The target, a right-handed beta helix domain-containing protein from unclassified Acidobacteriota: MQTVKAFVVGALAGTALMLSATSAHGEDISGTIVRTLMLSENTRLIGDVTCNVTGAPCIAFGAPNIALNLNGFTLTGPNDAATGCKGTSVGTETGISTNGQSNVGVRGPGVVQRFQGDGILFLGTAKGWVQGVTTTTNCMSGIRINPTSSGISVESNVSVRNGAAAAACGGI

The starting binder, a nanobody: EVQLVESGGGLVQPGRSLTLSCAASGFTVSSSFNGWYRQAPGKQRELVAAILGTITYYADSVKGRFTISRDNAKNSIYLQMNSLRPEDTALYYCAADVFSRSEVYWGQGTQVTVSS

The predicted pose of the binder on its target:
């Protein structure tokens, strides 16, 4: 909450702020990810993201002290909405993995969906957070905190229809 | 039954190398998160290196010196430790987050002592 300037900027100049929409940040992403995207700086979505990564996470943190801002967009894994999960879950195919990085987090609003593993996975992370995120139709947990992680804040999230490893995940 | 068995620890001089091995049974290492942790006396257990799919992690204190790897055919995880220092002295544990069971399993640990 410390850099409320982006929030204040939004309040100060409605039309002008729309024209200066690029806040100070690291990287903007959209489109299709085909190899794990390792985050080295603060990152935000500027459109929906589709993940076609097999055997590994779609997005992983590669540095401490950074955040991923979903910015109201959707991160979608490879599962077909109509057919769901492909038998046994594939835990390595996580939507977002903290990958041992500390002081990292994921900010909503936004959706993480249709991954073969967890939507968001905290692994070996000291001090992390996830806030305002909807996780749905992931074949394992929506948000999973591995026991080797600590100091993880989970606030204002929605987790629905996750964890159907033996059943169709995301099936209608 | 899930088991993790570490081996390869020992007493070595500073600057030397060791390879730790972790033989897994009861699950497939390629379908899990695997990590090496260490705990020195009086200290908290810390994550040293990890592998998830093709993605690796290393603690800052070991980057460039330690390498984690996985051999799917042998269902084993390795930690190559080069340029060992006295501060690397610890009990090293292999751990696996076995996704199909939603549980983390630990080996018994293998002692590494770096001393003259």
């Amino acid at each position: 909450m410390q850099t409320v300037k982006a929030f204040v900027v939004g309040a100060l100049a409605g039309t002008a702020l729309m024209l200066s929409a690029t806040s100070a940040h690291g990287e903007d992403i959209s489109g299709t990810i085909v190899r794990t995207l390792m985050l080295s700086e603060n990152t935000r979505l500027i459109g929906d993201v589709t993940c076609n990564v097999t055997g590994a996470p779609c997005i992983a943190f590669g540095a401490p002290n950074i955040a991923l801002n979903l910015n109201g967009f959707t991160l979608t894994g490879p599962n077909d909405a109509a057919t769901g999960c492909k038998g046994t879950s594939v835990g390595t195919e996580t939507g977002i993995s903290t990958n041992g990085q500390s002081n990292v987090g994921v900010r909503g609003p936004g959706v993480v969906q249709r991954f073969q593993g967890d939507g968001i996975l905290f692994l070996g992370t000291a001090k992390g957070w996830v806030q305002g995120v909807t996780t749905t139709t992931n074949c394992m947990s929506g948000i999973r905190i591995n026991p080797t992680s600590s100091g993880i804040s989970v606030e204002s999230n929605v987790s629905v229809r996750n964890g159907a490893a033996a059943a169709a995940c995301g099936g209608i | 039954e899930v088991q993790l068995v570490e081996s390869g620890g020992g007493l070595v001089q500073p600057g030397r190398s060791l390879t730790l091995s972790c033989a897994a049974s009861g699950f497939t290492v390629s379908s899990s998160f695997n990590g090496w942790y260490r705990q020195a006396p009086g200290k908290q257990r810390e994550l040293v290196a990890a592998i998830l799919g093709t993605i690796t992690y290393y603690a800052d204190s070991v980057k460039g010196r330690f390498t984690i790897s996985r051999d799917n055919a042998k269902n084993s995880i390795y930690l190559q430790m080069n340029s060992l220092r006295p501060e690397d002295t610890a009990l090293y544990y292999c751990a696996a987050d076995v996704f199909s069971r939603s549980e983390v399993y630990w080996g018994q640990g293998t002692q590494v002592t770096v001393s003259s």

Residues are numbered sequentially along each chain, not by an antibody scheme. All structures and effects here are computational: a prediction, not an assay, decided each outcome.

The site consisted mostly of target loops, with a few strand residues such as Met38 and Arg144. From the binder's CDR1, Phe33 lay against target Leu123. In CDR2, Leu52 met target Pro57 and Thr92, Ile55 met Thr36 and Met38, and Tyr57 covered Asn99 and Gly100. In CDR3, Asp97 formed a salt bridge with target Arg144 and a hydrogen bond to Asn146, Phe99 rested on Gly91, Thr92 and Met140, and Val104 touched Pro147. From the framework, Leu47 reached target Gly124, while Tyr37 and Trp106 met Thr148, the tyrosine through a hydrogen bond.

The mutant Ser32Tyr + Asp97Asn + Phe99Leu was predicted to bind more weakly than its parent sequence, the starting design. It enlarged a serine that had only grazed target Thr92, removed the charge facing Arg144, and took away the ring on Gly91, Thr92 and Met140. No reliable complex emerged, so the new contacts were unknown, and the loss could not be assigned to one mutation.

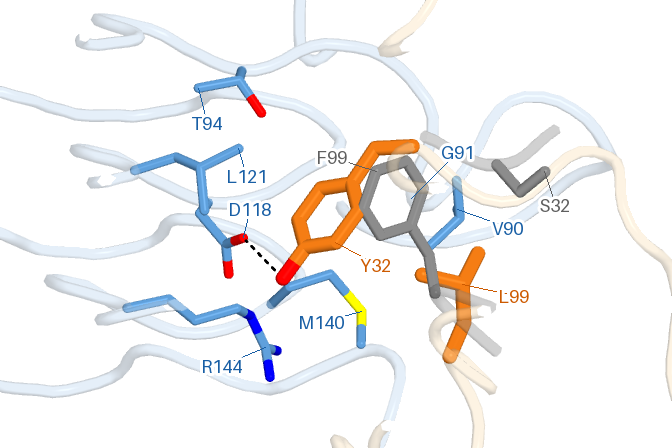
Phe99Leu and Ser32Tyr, with old side chains in gray, new ones in orange, and target residues including Gly91, Met140 and Arg144 in blue. Dashes in these pictures mark polar contacts in a single prediction; the description keeps to bonds found in a majority of the models.

With Ile55Ala + Tyr57Phe + Ser102Ala, predicted affinity fell. Alanine offered less surface than isoleucine for target Thr36 and Met38, the ring over Asn99 and Gly100 lost its hydroxyl, and so did a serine at the fringe of Arg144. Reduced packing was a plausible cause, but the binder's placement was uncertain and the three effects could not be separated.

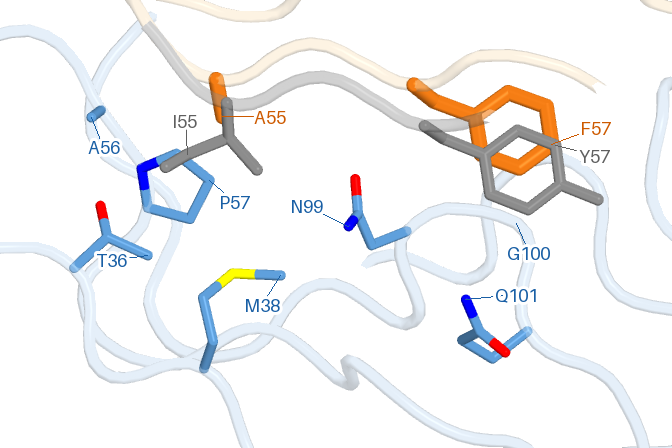
Tyr57Phe and Ile55Ala near target Thr36, Met38, Asn99 and Gly100.

Leu52Ile + Ile55Phe + Phe99Leu was expected to hurt binding. All three side chains stayed hydrophobic but changed shape where the parent sequence had fitted against target Pro57, Thr92, Met38 and their neighbors. The mutant had no dependable binding geometry, which suggested that hydrophobicity alone was not enough.

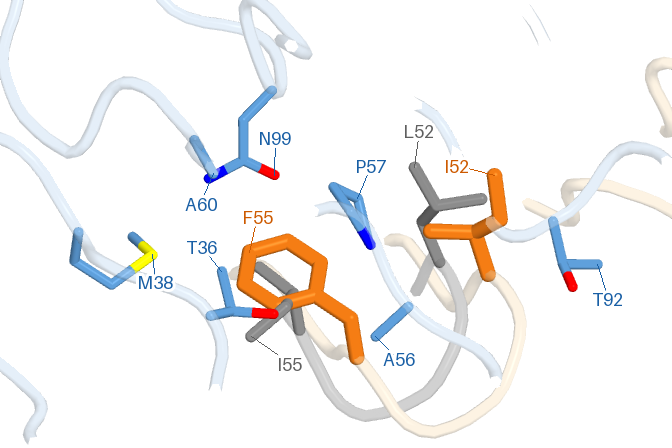
Ile55Phe and Leu52Ile beside target Thr36, Met38, Pro57 and Thr92.

Asp97Tyr was predicted to destabilize the complex. A bulky, neutral ring replaced the carboxylate that had engaged target Arg144 and Asn146. The tyrosine could not be located with confidence, but it could not have kept the salt bridge.

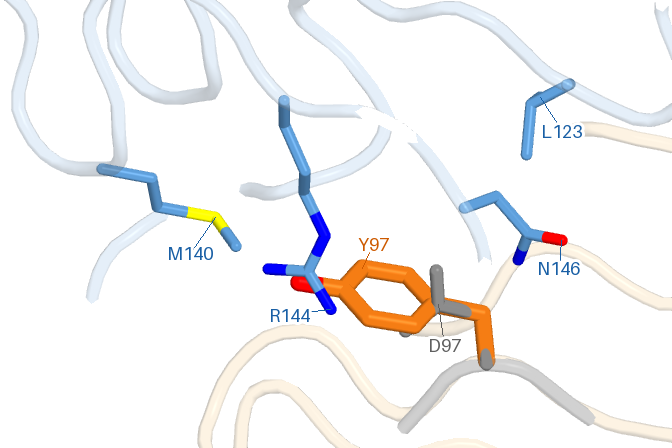
Asp97Tyr laid onto the parent sequence's pose, near target Arg144 and Asn146.

Thr56Ser left predicted affinity about the same. Both side chains made only glancing contact with target Asn99, so the threonine's methyl group appeared to contribute little. The parent sequence was retained.

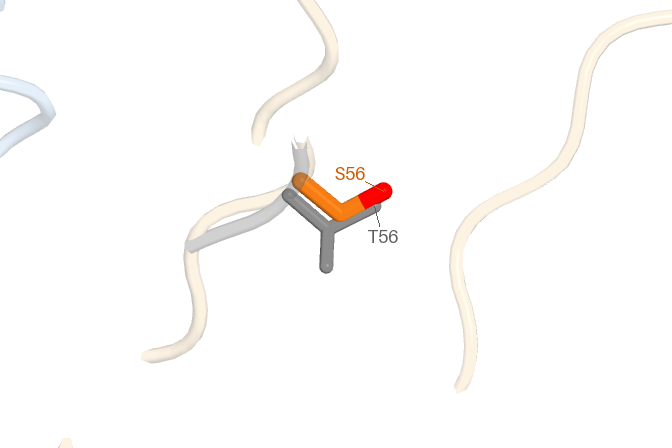
Thr56Ser, with no target residue close enough to be drawn.

The Val104Arg mutant was expected to be a weaker binder. Valine had given target Pro147 a small nonpolar partner, whereas arginine was long and charged. It probably suited the proline ring poorly, although no trustworthy arrangement was available to show this.

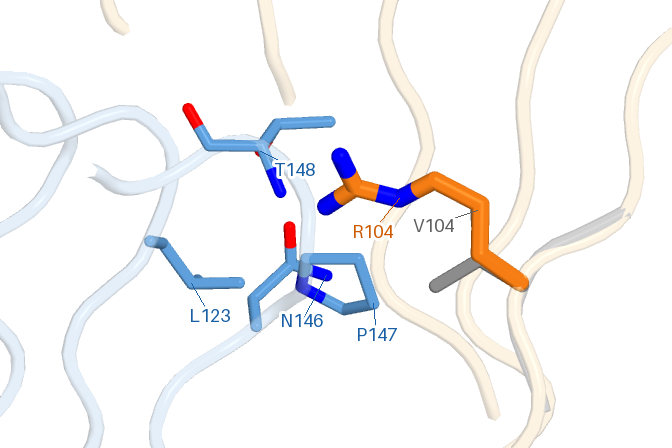
Val104Arg laid onto the parent sequence's pose, near target Asn146, Pro147 and Thr148.

Ile55Trp lowered predicted affinity. Isoleucine had sat against target Thr36 and Met38, and with tryptophan the binder found no well-defined position. The indole may have been too large for this patch.

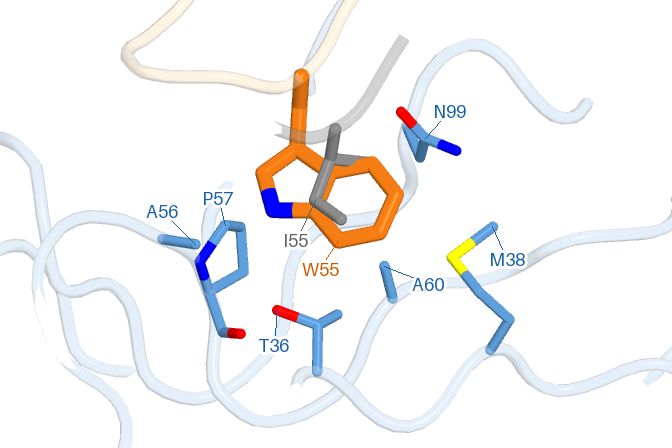
Ile55Trp among target Thr36, Met38, Pro57 and Ala60.

Phe99His was predicted to weaken binding. The phenyl ring had lain across target Gly91, Thr92 and Met140, while the histidine's contacts remained unresolved. A smaller, more polar ring was presumably a poorer cover for that surface.

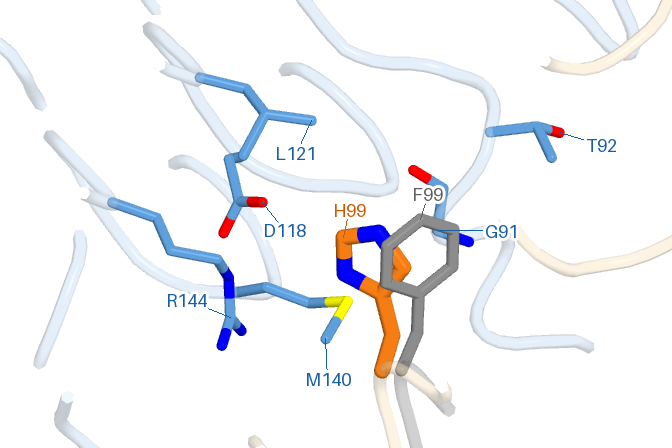
Phe99His near target Gly91, Thr92, Met140 and Arg144.

For Gly53Thr, the prediction was a less stable complex. Glycine had only brushed target Gly55 and Thr92, and the mutant could not be placed reliably, so contacts did not explain the result. The binder's loop may have needed glycine's small size or backbone freedom.

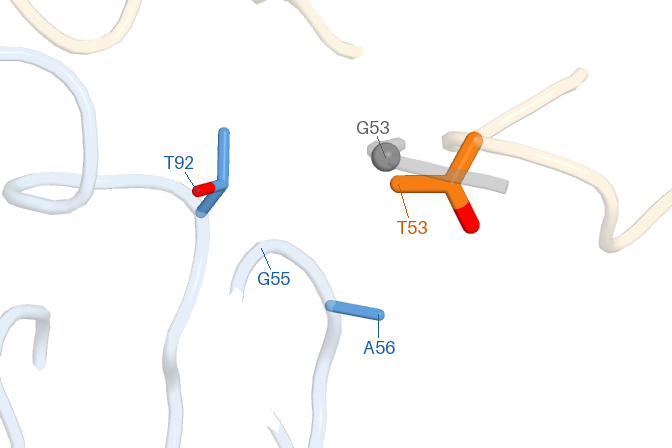
Gly53Thr beside target Gly55, Ala56 and Thr92.

With Asp97Asn alone, predicted affinity dropped. Asparagine kept the approximate size of aspartate and could in principle still hydrogen-bond to target Asn146, but it lacked the charge for Arg144, and no convincing complex formed. Together with the tyrosine mutant, this pointed to the negative charge as the important feature.

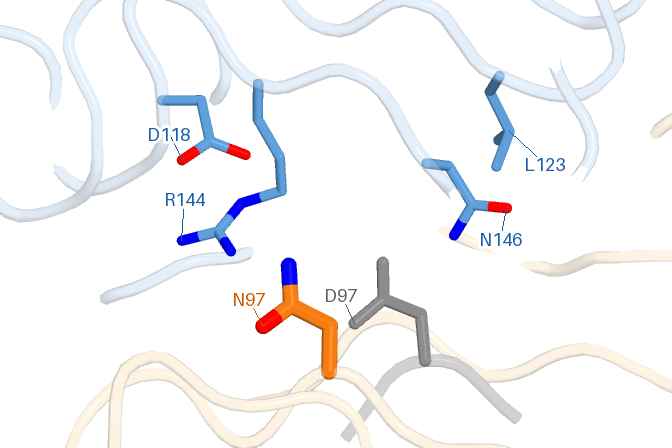
Asp97Asn near target Leu123, Arg144 and Asn146.

Phe33Tyr was predicted to bind more tightly. Both rings lay against target Leu123, and the added hydroxyl showed no new hydrogen bond to the target, so its contacts left the gain unexplained. This mutant became the parent sequence.

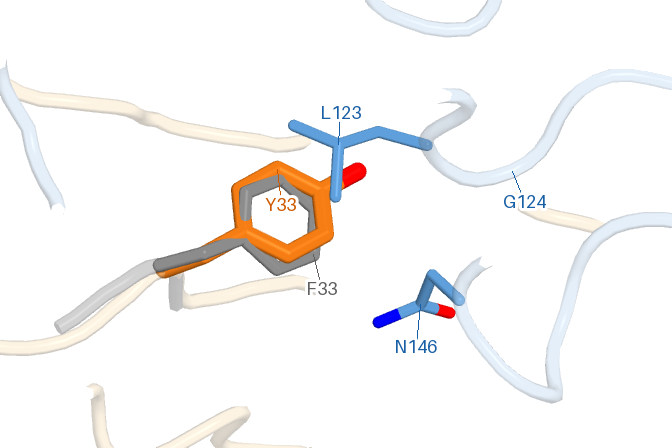
Phe33Tyr beside target Leu123, Gly124 and Asn146.

On that background, Leu52Val caused a large fall in predicted affinity. Leucine had by now been touching target Leu123 as well as Pro57 and Thr92, and with valine the binding mode became uncertain. A shorter side chain, branched close to the backbone, probably could not span these separate target loops.

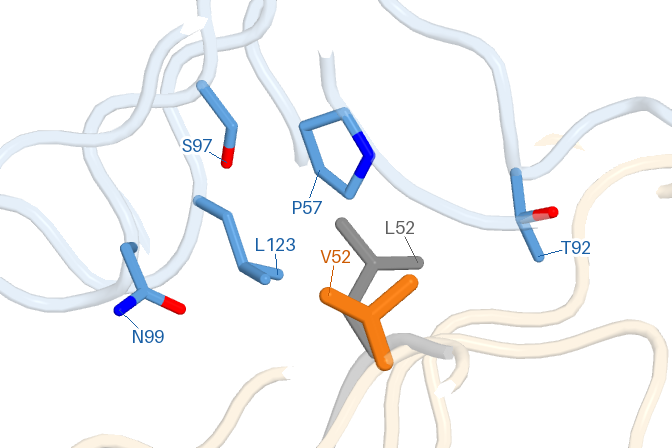
Leu52Val among target Pro57, Thr92 and Leu123.

Phe99Asn was expected to hurt. In this parent sequence the ring rested on target Gly91 and Thr92, whereas asparagine gave up both and touched Met140 instead. The small amide apparently could not replace a broad, flat contact with that loop.

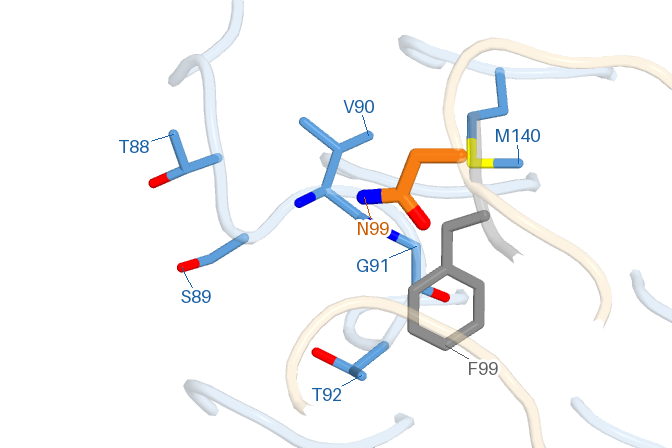
Phe99Asn near target Gly91, Thr92 and Met140.

Phe99Tyr was predicted to give a weaker binder. Tyrosine kept target Gly91 and reached Met140 and Arg144, but lost Thr92. Accommodating the hydroxyl may have shifted the ring, and the new neighbors did not seem to compensate. Phe99 stayed.

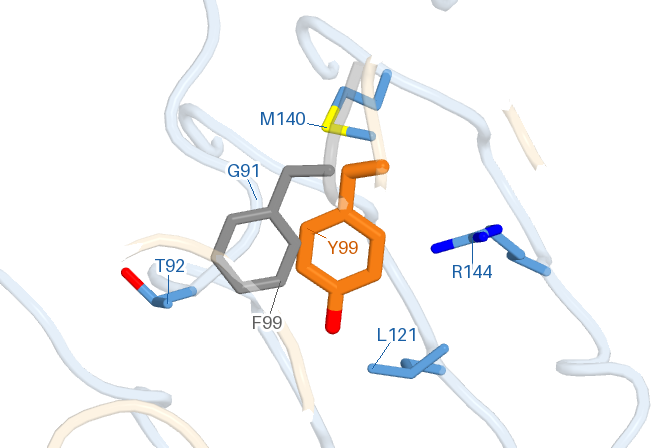
Phe99Tyr near target Gly91, Thr92, Met140 and Arg144.

With Ile55Val, predicted affinity rose. Valine preserved the contacts with target Thr36 and Met38 and added Pro57, while elsewhere the binder's Phe99 gained target Leu121. The smaller branched side chain may have let the binder settle closer, in keeping with the opposite result for tryptophan. Val55 joined Tyr33 in the parent sequence.

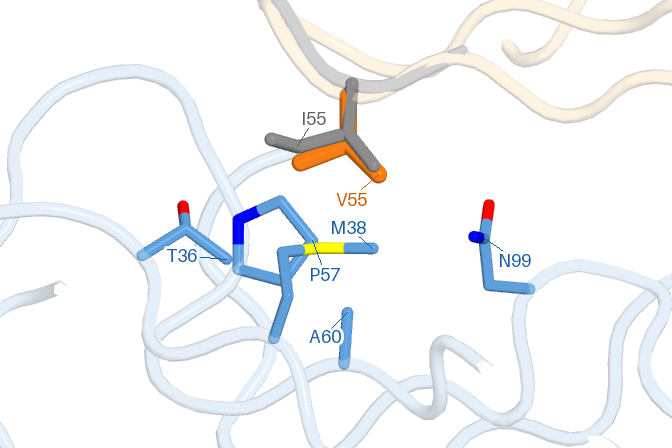
Ile55Val beside target Thr36, Met38 and Pro57.

Tyr33Met + Tyr57Phe + Val104Phe was predicted to stabilize the complex greatly. Met33 stayed on target Leu123, and Phe57 covered Asn99, Gly100 and Gln101 just as the parent's tyrosine had. Phe104 kept target Pro147 and extended to Thr148. Elsewhere, the binder's Asp97 lost its hydrogen bond to Asn146, and Phe99 lost Leu121. The wider reach at position 104 was a possible source of the gain, but none of these mutations was tested alone, and Tyr57Phe had also appeared in an unfavorable combination. All three were kept.

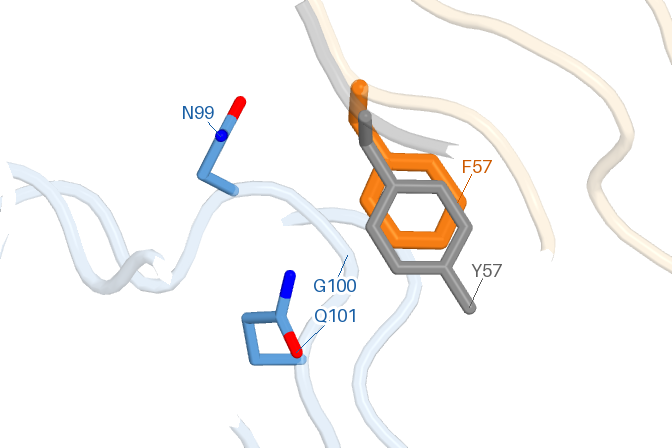
Tyr57Phe against target Asn99, Gly100 and Gln101.

The best design carried Phe33Met + Ile55Val + Tyr57Phe + Val104Phe relative to the start and was predicted to bind far more tightly: EVQLVESGGGLVQPGRSLTLSCAASGFTVSSSMNGWYRQAPGKQRELVAAILGTVTFYADSVKGRFTISRDNAKNSIYLQMNSLRPEDTALYYCAADVFSRSEFYWGQGTQVTVSS

Its interface was modelled with confidence. It included hydrogen bonds from the binder's Ser31 to the backbone of target Ser89 and from Tyr37 to target Thr148, as well as a backbone hydrogen bond between Thr56 and target Asn99.

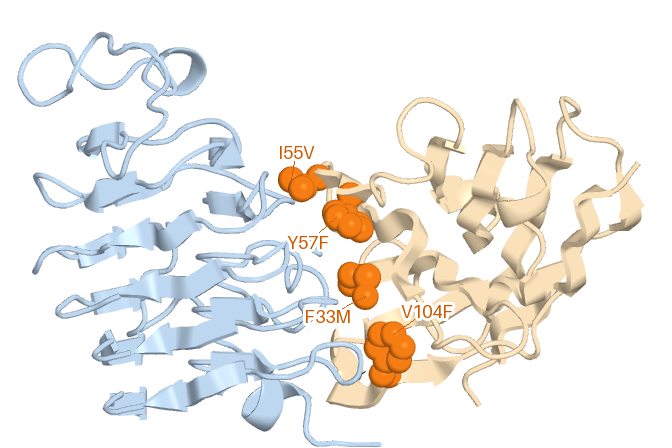
The whole final complex, with the target in pale blue, the binder in pale orange, and side chains that differ from the start as orange spheres.

Overall, the predictions favored closely fitted nonpolar side chains around a salt bridge. The binder needed a negative charge at 97 for target Arg144, leucine at 52 to span Pro57, Thr92 and Leu123, and phenylalanine at 99 over Gly91 and Thr92. A compact valine at 55 suited target Thr36, Met38 and Pro57, and glycine was preferred at 53. Met33 on target Leu123, Phe57 along Asn99 to Gln101, and Phe104 on Pro147 and Thr148 were favored as a set. The changes to avoid, by the same predictions, were neutralizing 97, shortening 52, adding polarity at 99, adding bulk at 53 or 55, and placing arginine at 104.